# Shaping a minibinder for a DUF433 protein

How can a small helical protein fit a surface where acidic and basic groups lie among nonpolar side chains and exposed loop backbone? Covering a polar group means pulling it away from water, so shape and charge must be solved together. That is the problem at this site on a bacterial DUF433 domain-containing protein.

Target sequence: MTQDKLWERISVDPNICHGKPCFKGTRVMLSIVLDSLAEGATPAEILADYPTLKSEDIQAALVYASPVSGTPLPYGA

Starting minibinder, 70 residues: MKSDLSPEALLALRRFLRFAATSADGPPTPEEIAEARRLHDEAVRVMRATGAPAYHVERAQRIYRDIFFP

This is the structural model for those sequences.
Amino acid sequence: MTQDKLWERISVDPNICHGKPCFKGTRVMLSIVLDSLAEGATPAEILADYPTLKSEDIQAALVYASPVSGTPLPYGA
Amino acid sequence: MKSDLSPEALLALRRFLRFAATSADGPPTPEEIAEARRLHDEAVRVMRATGAPAYHVERAQRIYRDIFFP
Repeated sequence: MTQDKLWERISVDPNICHGKPCFKGTRVMLSIVLDSLAEGATPAEILADYPTLKSEDIQAALVYASPVSGTPLPYGA
Repeated sequence: MKSDLSPEALLALRRFLRFAATSADGPPTPEEIAEARRLHDEAVRVMRATGAPAYHVERAQRIYRDIFFP
């Protein structure tokens, strides 16, 4: 639902976090946000911890991690 | 959860996290690593001194390593 907006928010750069997906312009890996959510953190807590992020960034991390959300995947994978 | 941190521990932790989340355009500089170490070490010290659950310390240490020593 925000695929074009998803890629606008994520950087994959070999010079930043060994090319792991990070929120664009930051060193915050998507995995940090996903781990926080899995531990029960609320979006409000995450945004207070990482003020360079916006709520759309949290959504982008969830969409990025979930193939059901319409992220293109190789068929048959 | 952050509700199990004292106000002092929460403040110290957030100072580190907010610095770590500062916009960046490449690998951390030596100055950024030095400041990150100072803020991280202070957050860990305060969390331990105030009896914070260990997972807060472990999370802060993981974030420090992942961002500044990838």

Nothing here is measured in a lab: the structures and all outcomes are computed predictions. Each trial compares a variant with the working design, the best so far. Target residues are always called so, and all others belong to the binder.

## Trial 1: P70R

Q: Would P70R be a gain or a loss for binding?

A: Neither, by prediction, so proline stays. At the binder's tip, P70 rests against target H18, which arginine only grazes. A backbone hydrogen bond between A24 and target G25 also disappears, at no evident cost.

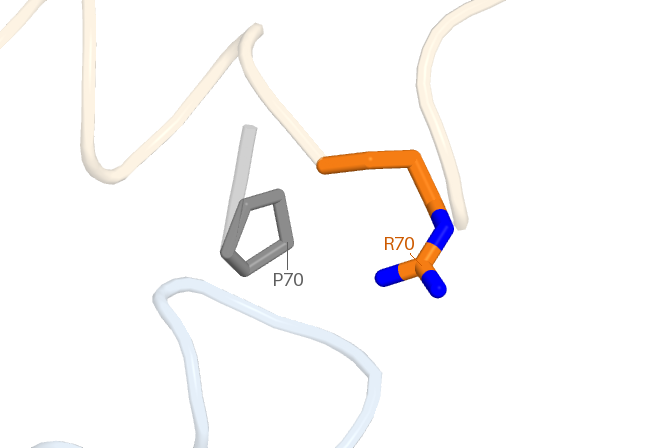
P70R, with the old binder laid onto the new pose, the old side chain gray and the new orange; target residues, blue elsewhere, are too distant to draw. Each close-up shows one of several predicted models, with close polar atoms joined by dashes; the text follows the consensus of the predictions, so the two can differ.

## Trial 2: A21I

Q: After A21I, how well does this binder bind?

A: Less well, the model predicts. In helix 1, A21 nestles against target Y50 and makes a backbone hydrogen bond with target T52. The variant has no reliable pose, but branched isoleucine may crowd this close approach.

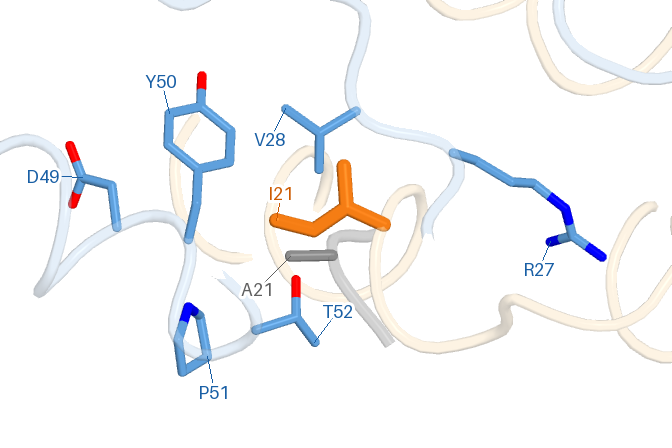
A21I among target R27, V28, Y50 and T52.

## Trial 3: G26D

Q: Could you say whether G26D is favourable for binding?

A: No, it is predicted to be unfavourable. The loop backbone at G26 hydrogen-bonds to target R27. Aspartate could in principle pair with that arginine, yet no dependable pose emerges. Perhaps the loop needs glycine's unusual backbone freedom.

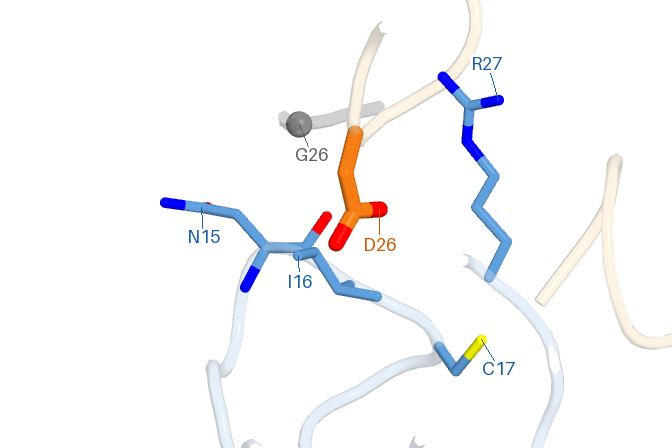
G26D laid onto the earlier pose, near target N15, I16, C17 and R27.

## Trial 4: I67D

Q: Is I67D a gain or a loss?

A: A predicted loss. I67, in helix 3, lies against target R27. Where the variant sits is uncertain, but tucking a carboxylate away from water may cost more than the nearby positive charge repays.

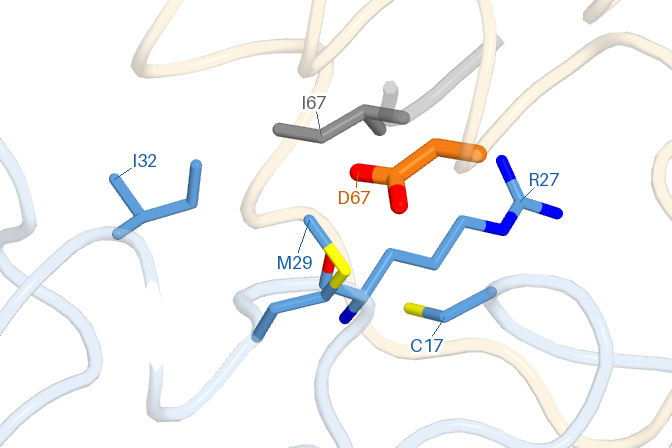
I67D with target C17, R27, M29 and I32.

## Trial 5: A24H

Q: How does the binder fare after A24H?

A: Worse, according to the prediction. Loop residue A24 touches target R27 and bonds backbone to backbone with target G25. The model cannot place the variant with confidence; a ring may not fit where the chains run so close.

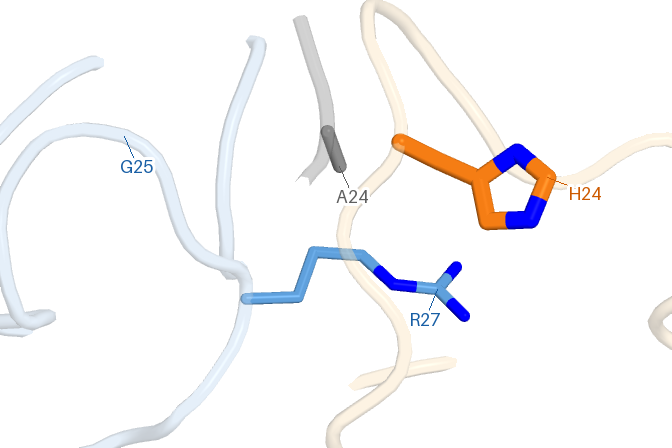
A24H beside target G25 and R27.

## Trial 6: K2A

Q: Is K2A a favourable mutation?

A: No, it is computed to be unfavourable. Near the start of the chain, K2 forms a salt bridge with target D49. Alanine cannot supply that charge, a plausible cause, although the new contacts are unresolved.

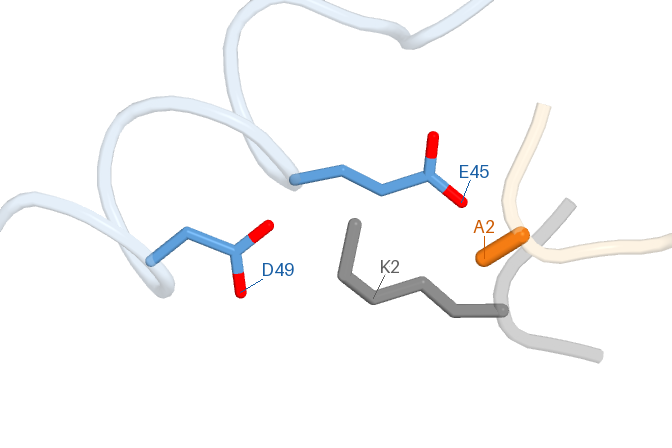
K2A near target E45 and D49.

## Trial 7: I63Q

Q: Would I63Q bring a gain or a loss?

A: Neither one is predicted, and isoleucine is kept. Both side chains reach from helix 3 to target I32, and glutamine adds a hydrogen bond to target Y50. That bond may merely repay the cost of taking an amide out of water.

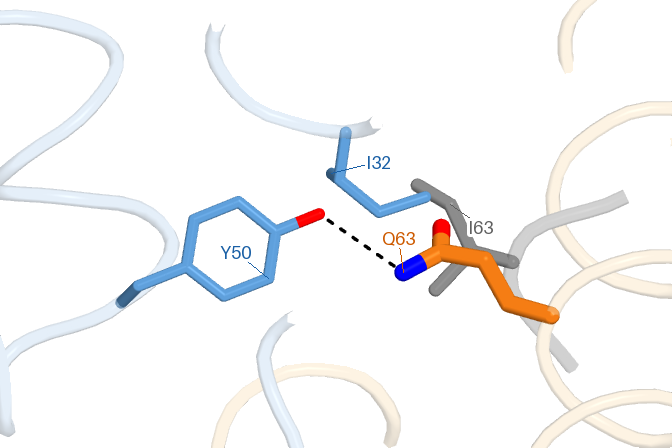
I63Q with target I32 and Y50.

## Trial 8: R14F

Q: With R14F, how well does the binder hold on?

A: It is expected to bind less well. R14 in helix 1 makes a salt bridge with target D49. No trustworthy pose appears for phenylalanine, whose nonpolar ring is probably a poor partner for a carboxylate.

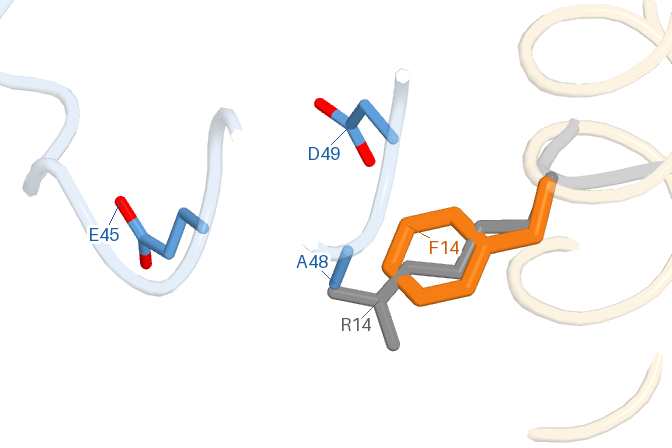
R14F laid onto the earlier pose, near target E45, A48 and D49.

## Trial 9: L17I

Q: Would you call L17I favourable?

A: No, the prediction is unfavourable. L17 in helix 1 presses against target D49 and Y50. The variant's placement is unclear, but isoleucine branches closer to the backbone, which suggests that shape matters even at equal size.

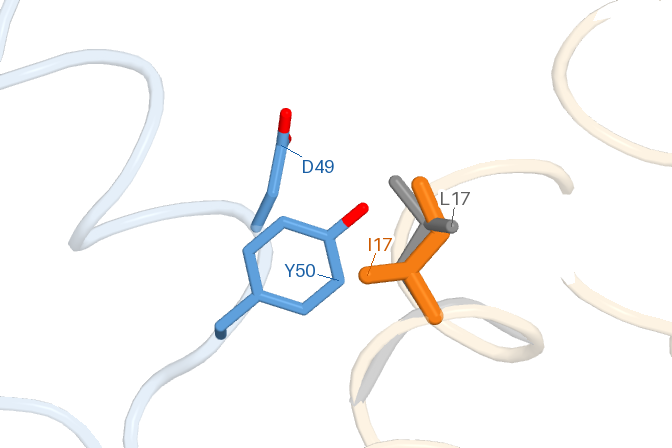
L17I laid onto the earlier pose, beside target D49 and Y50.

## Trial 10: L17A

Q: Does binding gain or lose from L17A?

A: It is predicted to lose. No convincing pose results, and a lone methyl group is probably too short to replace leucine against target D49 and Y50.

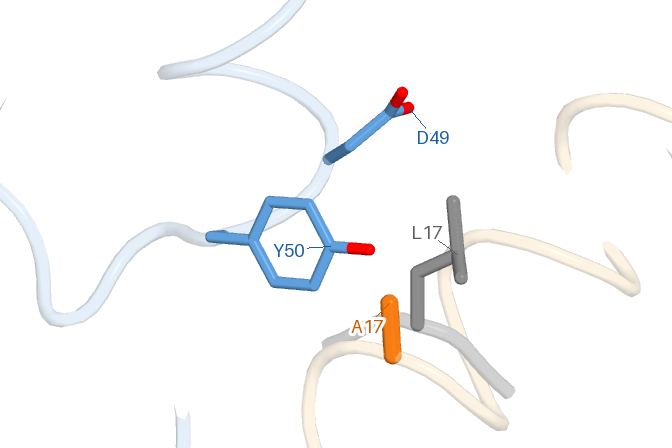
L17A with target D49 and Y50.

## Trial 11: I67A

Q: After I67A, how well does this binder bind?

A: Far better, by prediction, and I67A enters the working design. Alanine keeps the contact with target R27. Elsewhere, A20 gains a backbone-to-backbone hydrogen bond with target R27, A24 meets target T26, and R59 meets target I32. Given aspartate's poorer result, a small, uncharged side chain here may let the surfaces settle closer.

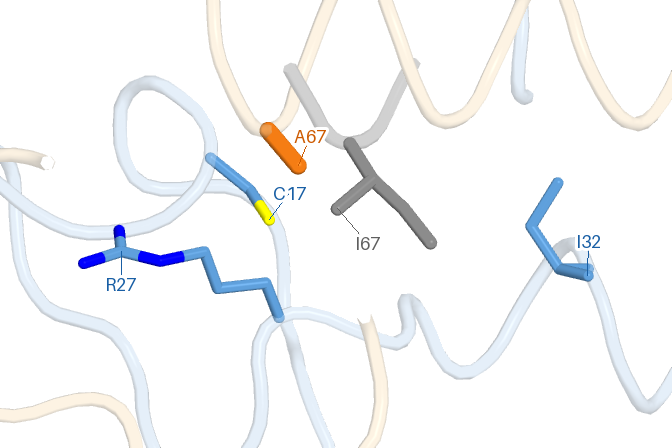
I67A with target C17, R27 and I32.

## Trial 12: R14M

Q: Is R14M favourable for binding?

A: No, it is modelled as strongly unfavourable. R14 now touches target A48 as well as pairing with target D49. Methionine offers length without charge and yields no reliable pose. Together with R14F, this points to a need for positive charge.

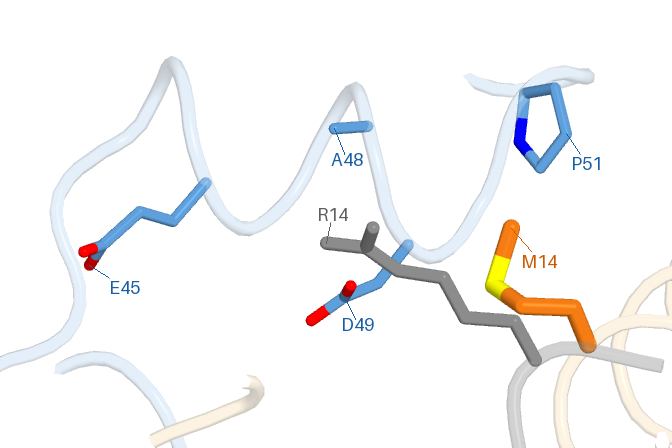
R14M near target E45, A48, D49 and P51.

## Trial 13: L17K

Q: Would L17K be a gain or a loss?

A: Neither, the model suggests, so leucine remains. Lysine preserves the packing against target D49 and Y50 and adds a salt bridge to the former. R59 also reaches target D35, and R62 hydrogen-bonds to the backbone of target S31. Lysine's hydrocarbon stem may stand in for leucine, but the contacts do not explain why these additions bring no gain.

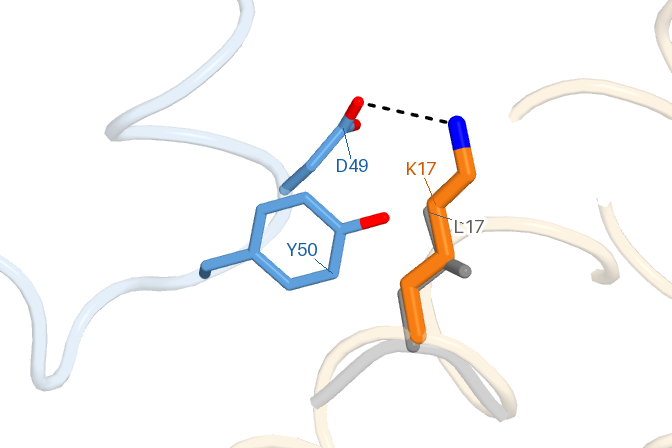
L17K beside target D49 and Y50.

## Trial 14: F68R

Q: How well does the binder bind with F68R?

A: Far less well, by prediction. F68 in helix 3 leans on target R27, and aromatic rings pair well with arginine. The new arrangement is uncertain, but a second positive charge could repel the first.

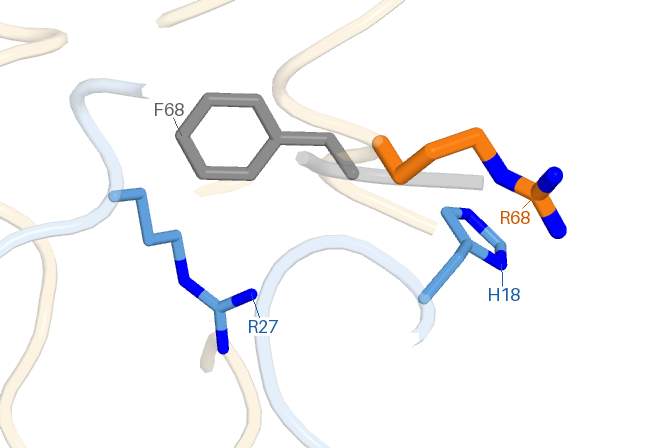
F68R near target H18 and R27.

## Trial 15: A24W

Q: Could you say whether A24W is favourable?

A: No, the computed effect is very unfavourable. A24 fits against target T26 and R27 while bonding to the backbone of target G25. Like histidine, tryptophan leaves the pose in doubt, again suggesting little room for a ring.

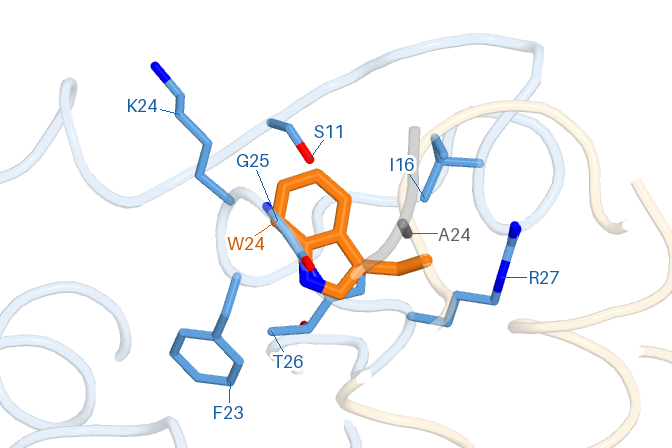
A24W laid onto the earlier pose, with target residues including G25, T26 and R27.

## Trial 16: L17W

Q: Is L17W a gain or a loss?

A: A large predicted loss. Tryptophan keeps the contact with target Y50 but gives up target D49. R14 trades packing against target A48 for a hydrogen bond to its backbone, and A21 loses both target Y50 and T52. The bulky ring seems to prop helix 1 away from the surface.

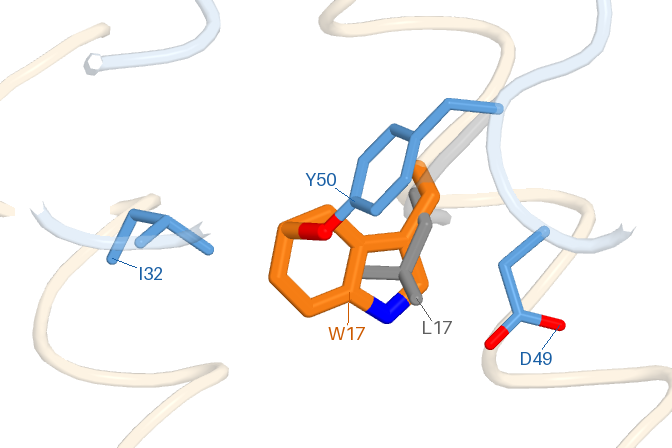
L17W with target I32, D49 and Y50.

## Trial 17: R62Y

Q: After R62Y, how well does this binder bind?

A: About as well as before, the model predicts, and arginine stays. In helix 3, R62 touches target I32 and forms a salt bridge with target D35. Tyrosine forfeits the bridge but hydrogen-bonds to target K20 and S31 and lies against target M29 and I32, apparently an even trade.

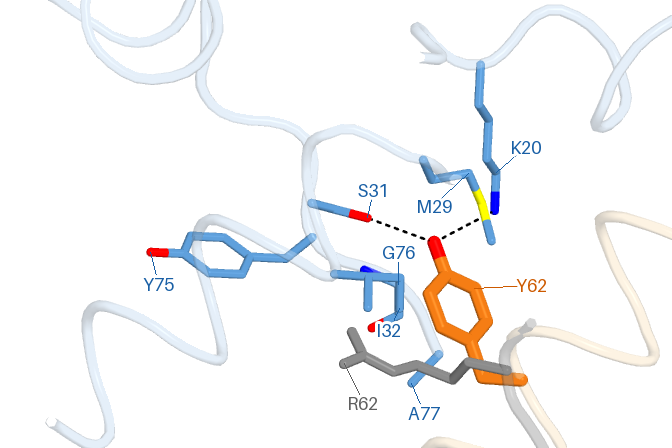
R62Y with target residues including K20, M29, S31 and I32.

## Trial 18: S23P

Q: Is S23P a favourable mutation?

A: Yes, it is predicted to be strongly favourable, and it joins the working design. Serine only brushes target G25, whereas proline sits against target T52. Three contacts go: R14 with target A48, and both A20 and P28 with target R27. Proline's ring may outweigh these by adding nonpolar contact and stiffening the loop in a suitable shape.

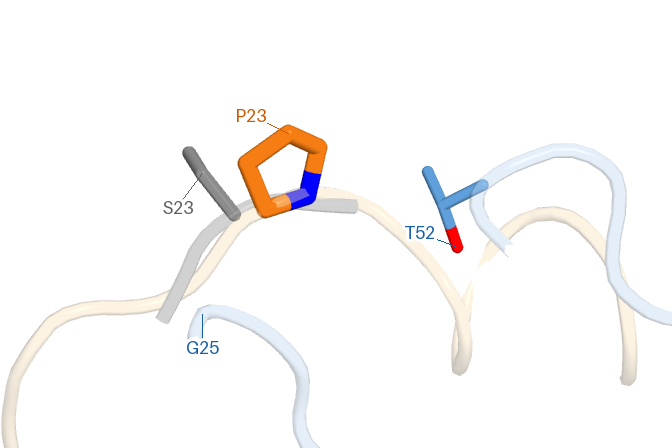
S23P beside target G25 and T52.

## What this target wants from a binder

The best design of the series carries S23P+I67A. It has a confidently modelled interface and is predicted to bind far better than the start.

Final sequence: MKSDLSPEALLALRRFLRFAATPADGPPTPEEIAEARRLHDEAVRVMRATGAPAYHVERAQRIYRDAFFP

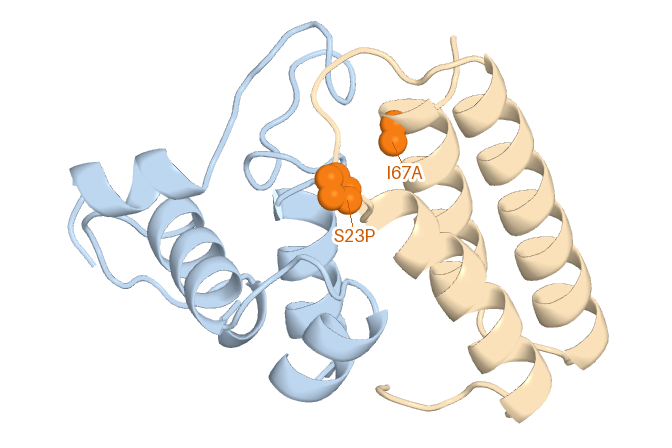
The final complex, with the target pale blue, the binder pale orange and the S23P+I67A side chains as orange spheres.

The predictions favour positive charge facing the target's acidic residues, above all R14 opposite target D49. Lysine is preferred to alanine at position 2, although it ends up against target E45. R59 and R62 pair with target E39 and D35, respectively. Beside target Y50, position 17 suits leucine or lysine over alanine, isoleucine or tryptophan, and position 21 suits small alanine.

Around target R27, the models prefer compact A24, G26 and A67 together with aromatic F68, while E32 supplies a salt bridge. Nearby, they favour proline at 23 against target T52. Positions 62, 63 and 70 tolerate the alternatives tried.

The predictions argue against uncharged replacements at 14, bulk at 21 or 24, aspartate at 26 or 67, and arginine at 68. On this surface, a close fit appears to matter more than additional polar bonds.